# Antibody substitutions against an RCK N-terminal domain-containing protein

The target is a bacterial RCK N-terminal domain-containing protein, possibly just one domain of it: MGDANRNVEFARFIVRQFPRARTVLVVADGKGELSRKLANRGLRVRVIEARPRFSGRAHKHLDYRRGTFTRDTPITEDLVVAMHPDEATAEVILAARAQRKPFAVVPCCHKGDPAISGGVSNYEGWLRRLVSLWPPMQEGALHIQGRNRVLYRRSV

Starting Fv, with heavy (HC) and light (LC) chains each numbered sequentially: VH: EVQLVESGGGLVQPGGSLRLSCAASGFTVSDEWIHWVRQAPGKGLEWVASIFPGRDMTSYADSVKGRFTISADTSKNTAYLQMNSLRAEDTAVYYCARDFAPNYEINNPDTDFAYWGQGTLVTVSS VL: DIQMTQSPSSLSASVGDRVTITCRASQSIDGELAWYQQKPGKAPKLLIYSANTLASGVPSRFSGSRSGTDFTLTISSLQPEDFATYYCQQDDEGYTFGQGTKVEIK

Every structure and every effect on binding described here comes from computation, not experiment.

## HC E32->Y/G54->Y/F100->I

Problem: HC E32 grazes target R16, the G54 backbone hydrogen-bonds to target R22, and F100 rests against target R12. Do these substitutions favour predicted binding or disfavour it?

Solution: They strongly disfavour it. No reliable pose emerges, so there are no new contacts to explain the drop. The starting design remains the current lead.

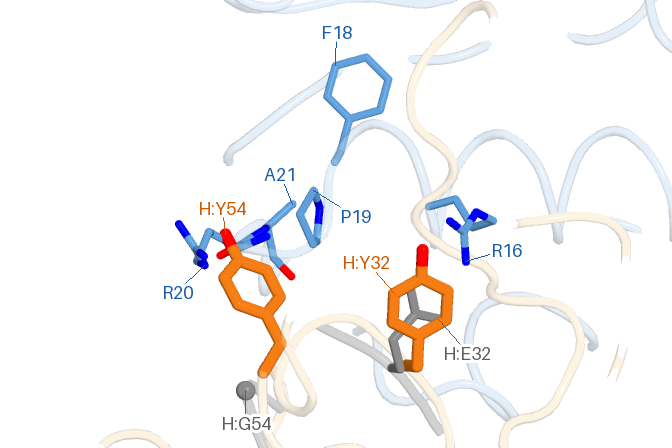
HC G54->Y/E32->Y overlaid on the earlier pose near target R16, P19 and R20, with old side chains gray, new ones orange and target residues blue. The close-ups each come from a single predicted structure, whose polar contacts are dashed; a bond that most other predictions lack is treated as absent in the text.

## HC S30->T/N103->R/LC S50->R

Problem: HC S30 skims target R20, and the N103 backbone bonds to target H143. LC S50 hydrogen-bonds to target N5 and R12. Is this a predicted gain-of-affinity mutant?

Solution: No, predicted affinity falls sharply, and the model cannot place the antibody with confidence. Added arginines may be unwelcome on this arginine-rich surface.

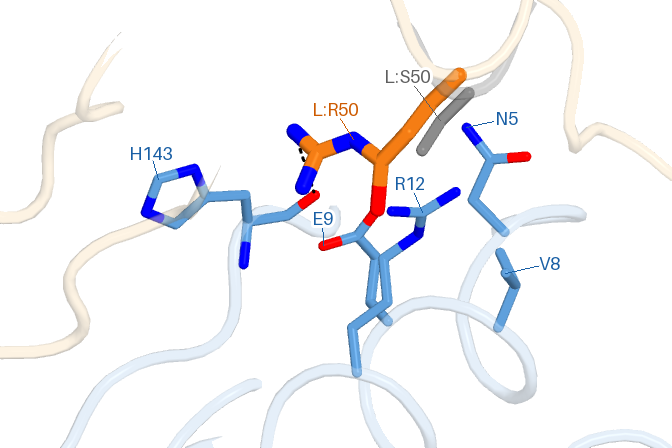
LC S50->R beside target N5, E9 and R12.

## HC S30->F/M57->F/F100->I

Problem: HC S30 lightly brushes target R20, M57 lies against target G42, and F100 against target R12. In your view, does this mutant stick better in the model?

Solution: Yes, predicted binding improves, and it becomes the current lead. HC F30 packs against target R20, F57 covers G42, and I100 only grazes R12. Flat rings plausibly suit an arginine's flank and the backbone exposed at a glycine, though no substitution is tested alone.

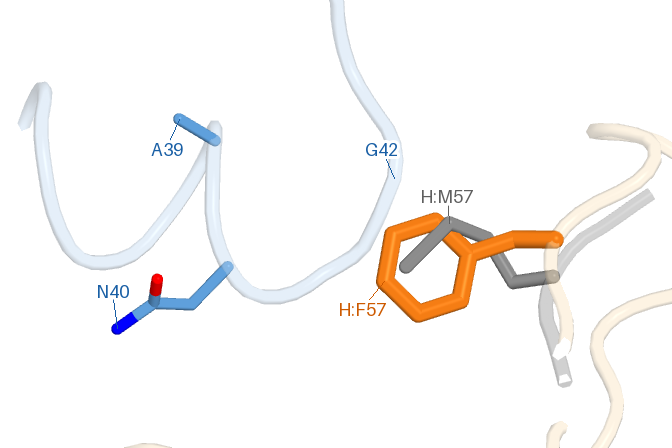
HC M57->F beside target N40 and G42.

## HC F57->Q/I100->S/LC E93->K

Problem: HC F57 covers target G42, I100 grazes target R12, and LC E93 forms salt bridges with target R36 and R57. If we swap these in, does the modelled hold change?

Solution: Yes, the model loses much of its hold and yields no trustworthy pose. A lysine facing arginines probably turns attraction into repulsion, and both HC substitutions give up nonpolar surface.

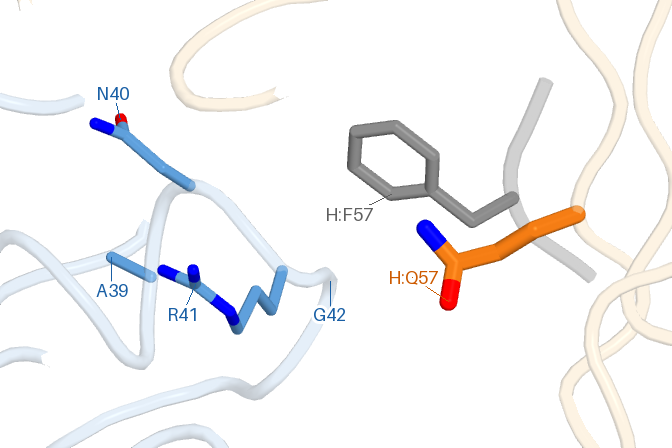
HC F57->Q near target R41 and G42.

## HC D31->L/E32->S/LC S28->D

Problem: HC D31 touches target P19 and pairs with R20, while E32 pairs with target R16. LC S28 barely reaches target R36 and R57. Compared with the current lead, has predicted binding improved?

Solution: No, it has declined steeply. HC L31 packs on target P19 and R20, S32 finds no stable partner, and LC D28 stays peripheral. HC F30 also loses target R20, and Y104 its packing on target E9 and R12. Removing the HC salt bridges is a likely cause.

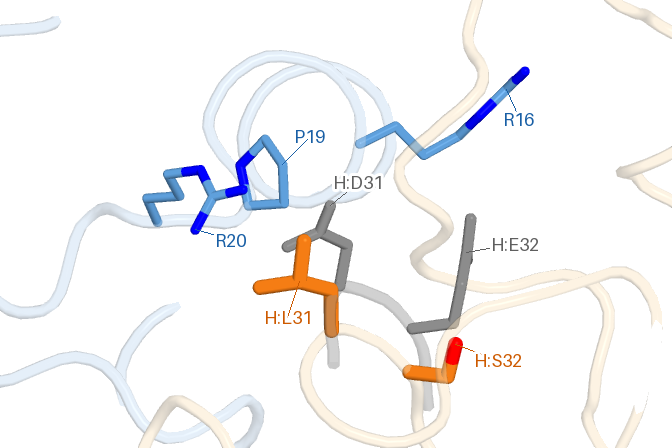
HC D31->L/E32->S with target R16, P19 and R20.

## HC F30->T/I106->Y/LC S50->M

Problem: HC F30 leans on target R20, and I106 on target E139 and G140. LC S50 hydrogen-bonds to target N5, E9 and R12. Is modelled binding favoured or disfavoured?

Solution: Disfavoured. HC Y106 packs on target G140 and hydrogen-bonds to R149, but T30 hardly reaches target R20. LC M50 trades hydrogen bonds for packing on target N5, V8 and R12, and HC P102 and Y104 lose some packing. The gains apparently fail to repay these losses.

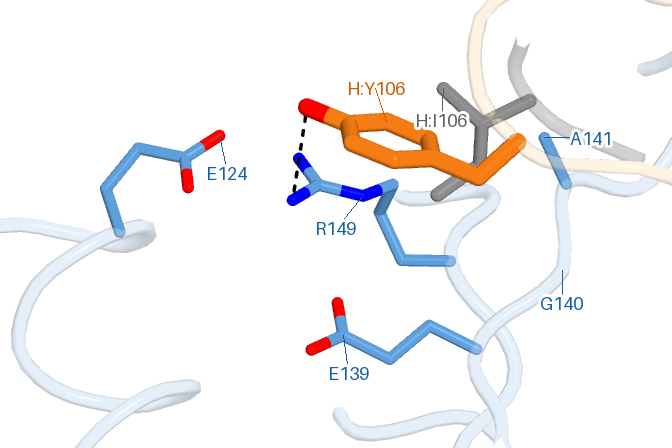
HC I106->Y beside target E139, G140 and R149.

## HC A101->Q/LC E32->D/D92->Y

Problem: HC A101 touches target R16. LC E32 packs on target V8 and K37 and pairs with K37 and R41; D92 pairs with target R36 and R57 and hydrogen-bonds to N40. Is a gain of affinity predicted?

Solution: Yes, and this mutant becomes the current lead. HC Q101 adds a hydrogen bond to target R16, and LC D32 keeps its salt bridges. LC Y92 retains only the backbone bond to target N40, while LC D30 and E93 also release target R36. Better engagement of R16 may contribute, and the R36 pairings seem dispensable.

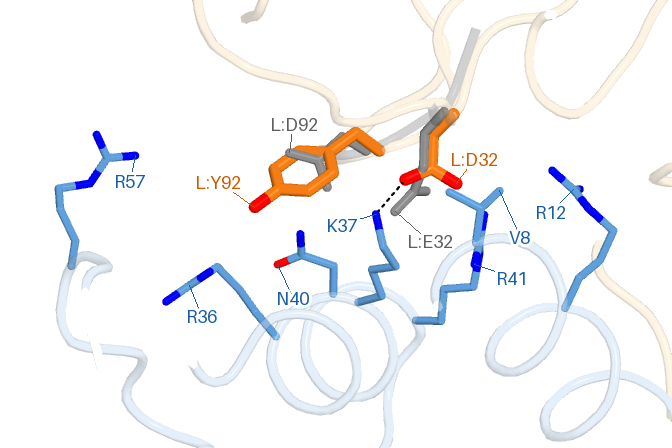
LC E32->D/D92->Y among target R36, K37, N40 and R41.

## HC G54->E/R55->M/D112->S

Problem: The HC G54 backbone bonds to target R22, and D112 grazes target H143. HC R55 hydrogen-bonds to the backbone of target F18 and A21 and packs on P19, G42 and L43. Would you expect this mutant to stick better?

Solution: No, predicted binding is much worse, with no dependable pose. Methionine cannot donate arginine's side-chain hydrogen bonds, which may remove an anchor.

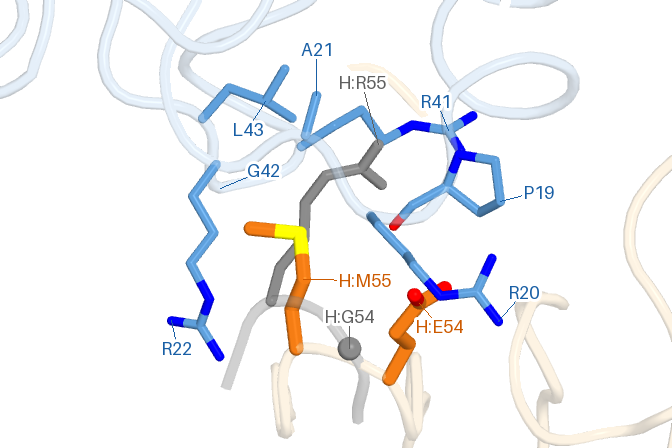
HC R55->M/G54->E near target P19, A21 and R22.

## HC R55->Y/Y104->R

Problem: HC R55 grips the backbone of target F18 and A21. HC Y104 nestles among target E9, R12, F13, L142 and H143, bonding to E9 and, backbone to backbone, to A141. With these swapped, is the predicted hold any different?

Solution: Yes, it is far weaker, and the pose is uncertain. Tyrosine probably cannot reproduce R55's bonding, while arginine brings charge into a partly nonpolar site. Either could be responsible.

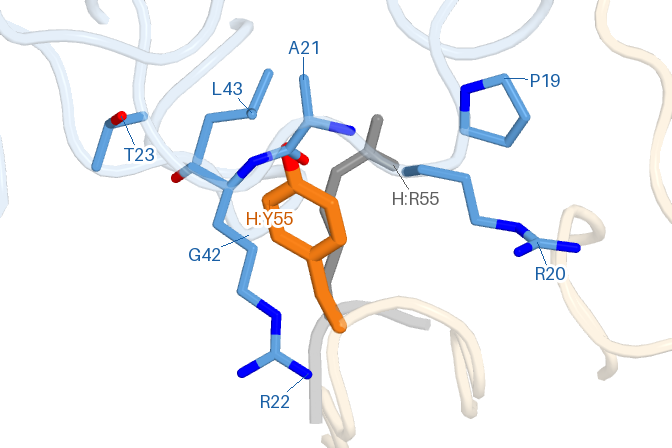
HC R55->Y overlaid on the earlier pose near target P19, A21 and L43.

## HC Q101->P/LC D30->S/D91->E

Problem: HC Q101 bonds to target R16. LC D30 touches target V8 and pairs with K37, close to the like-charged E33. LC D91 pairs with target R12 and R41, also bonding to R41 through its backbone. Does computed binding improve on the current lead?

Solution: No, it is on a par, so the lead stays. HC P101 packs on target R12 and R16, with a backbone bond to R16. LC S30 hydrogen-bonds to target E33 and K37, but E91 keeps only R12, and HC N103 releases target H143. Relieved repulsion and lost bonds may cancel.

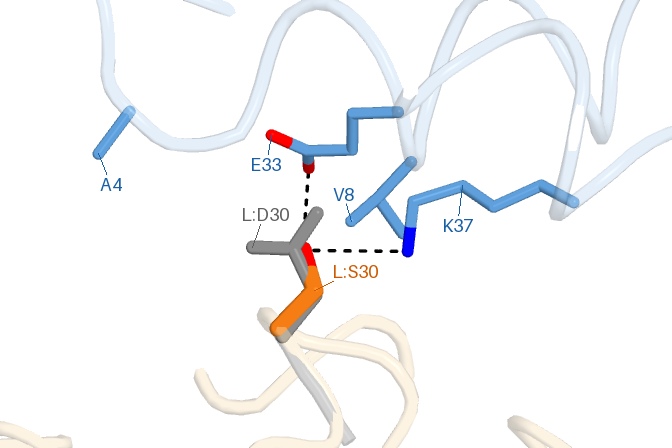
LC D30->S beside target E33 and K37.

## HC D31->G/Y104->M/LC S50->G

Problem: HC D31 packs on target P19 and pairs with R20, and Y104 fills the site by target F13 and L142. LC S50 bonds to target N5, E9 and R12. Does the prediction favour this mutant or disfavour it?

Solution: It disfavours it heavily, and no convincing complex forms. Losing a charge, a ring and a hydroxyl plausibly weakens separate parts of the interface at once.

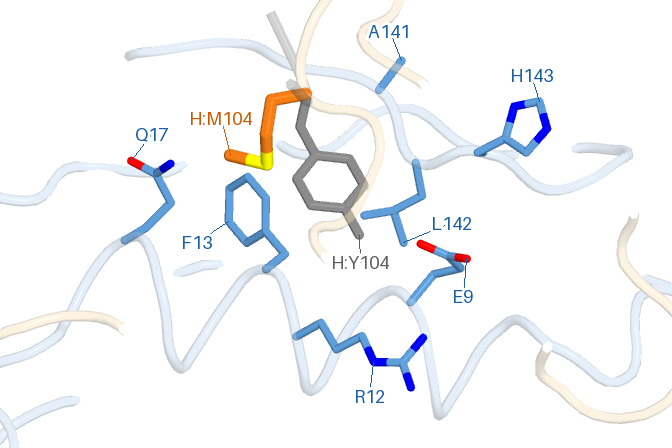
HC Y104->M among target F13, L142 and H143.

## HC Y104->R/LC D32->P/Y92->K

Problem: HC Y104 sits against target F13 and L142. LC D32 touches target V8 and pairs with K37 and R41, and the Y92 backbone bonds to target N40. Do these substitutions raise predicted affinity?

Solution: No, they greatly reduce it, leaving the pose unresolved. Removing an acid and adding bases probably suits this positive surface poorly, and the HC Y104 ring is again missing.

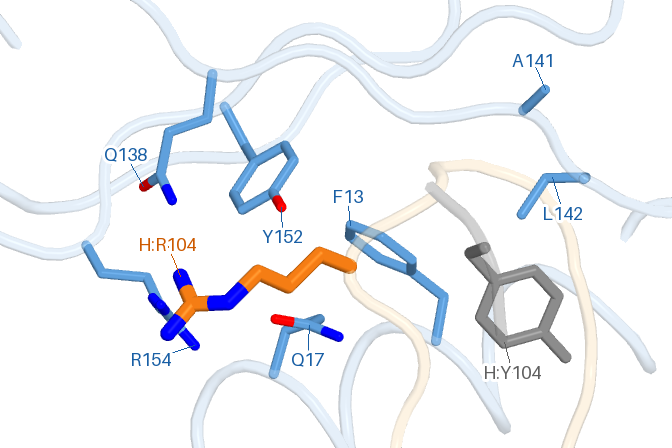
HC Y104->R overlaid on the earlier pose near target F13, Q17 and L142.

## LC G31->Q/D91->F

Problem: LC G31 scarcely touches target N5 and V8. LC D91 has salt bridges to target R12 and R41, plus a backbone bond to R41. Would you expect tighter binding?

Solution: Yes, predicted binding improves, making this the current lead. LC Q31 packs on target A4 and N5 and hydrogen-bonds to N5, as T53 now does. LC F91 gives up the salt bridges, keeps the backbone bond and packs on target V8. HC Y104 shifts from target E9 and H143 toward Q17. Closer coverage of the target's first helix may outweigh the lost charge pairs.

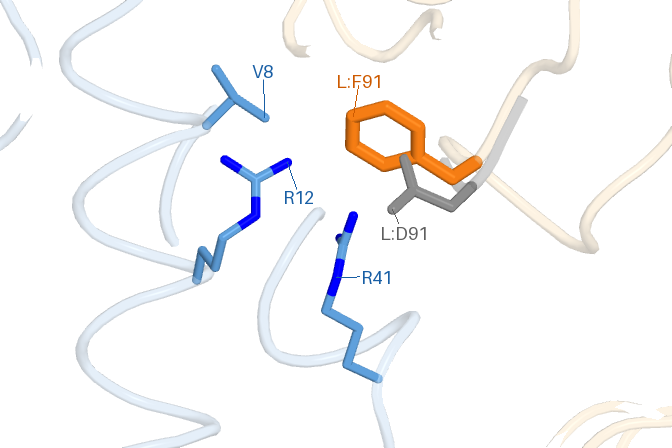
LC D91->F beside target V8, R12 and R41.

## HC G54->Y/F57->M/LC Y92->K

Problem: HC G54 and LC Y92 make backbone bonds to target R22 and N40 respectively, and HC F57 covers target G42. Does this swap alter the modelled hold?

Solution: Yes, it loosens greatly. HC Y54 packs on target P19, R20 and R22 and bonds to the R20 backbone, and M57 touches target R41 and G42. LC K92 has no lasting contact. HC F52 and R55 lose target P19, and W33 loses R41, suggesting that the tyrosine may crowd out its neighbours.

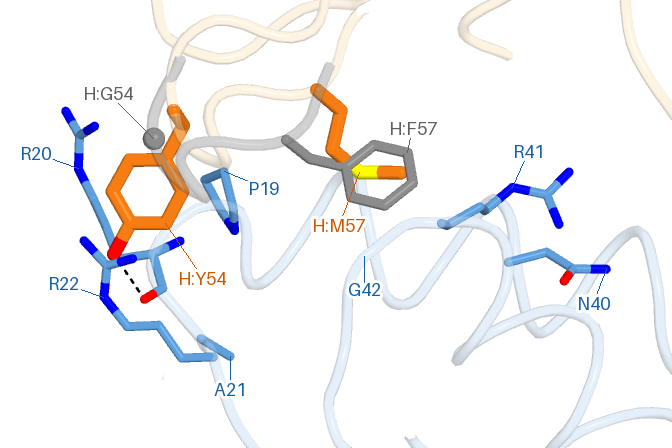
HC G54->Y/F57->M near target P19, R22 and G42.

## What the predictions favour

The best design carries HC S30->F/M57->F/F100->I/A101->Q and LC G31->Q/E32->D/D91->F/D92->Y, and is predicted to bind far better than the start, with a confident interface.

Final sequence: VH: EVQLVESGGGLVQPGGSLRLSCAASGFTVFDEWIHWVRQAPGKGLEWVASIFPGRDFTSYADSVKGRFTISADTSKNTAYLQMNSLRAEDTAVYYCARDIQPNYEINNPDTDFAYWGQGTLVTVSS VL: DIQMTQSPSSLSASVGDRVTITCRASQSIDQDLAWYQQKPGKAPKLLIYSANTLASGVPSRFSGSRSGTDFTLTISSLQPEDFATYYCQQFYEGYTFGQGTKVEIK

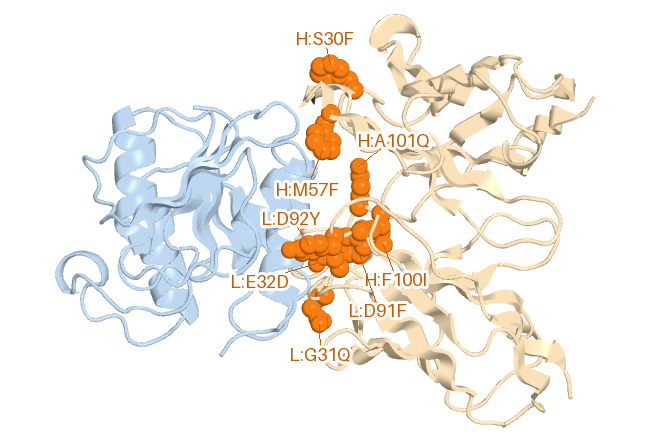
The final complex, with target pale blue, binder pale orange and substituted side chains as orange spheres.

Since substitutions always come in groups, individual preferences are inferences. The predictions favour keeping HC R55 on the backbone of target F18 and A21, glycine beside it at HC 54, and the HC Y104 ring against target F13 and L142. They favour acids at HC 31, HC 32 and LC 32, facing target R20, R16 and K37, and a small hydroxyl at LC 50.

Around these, they favour rings at HC 30, HC 57 and LC 91, over target R20, G42 and V8, and glutamines at HC 101 and LC 31, reaching target R16 and N5. Salt bridges from LC 91 and 92 appear replaceable. Avoid adding arginine or lysine, or displacing HC R55 or Y104: every mutant that does so has much weaker predicted binding.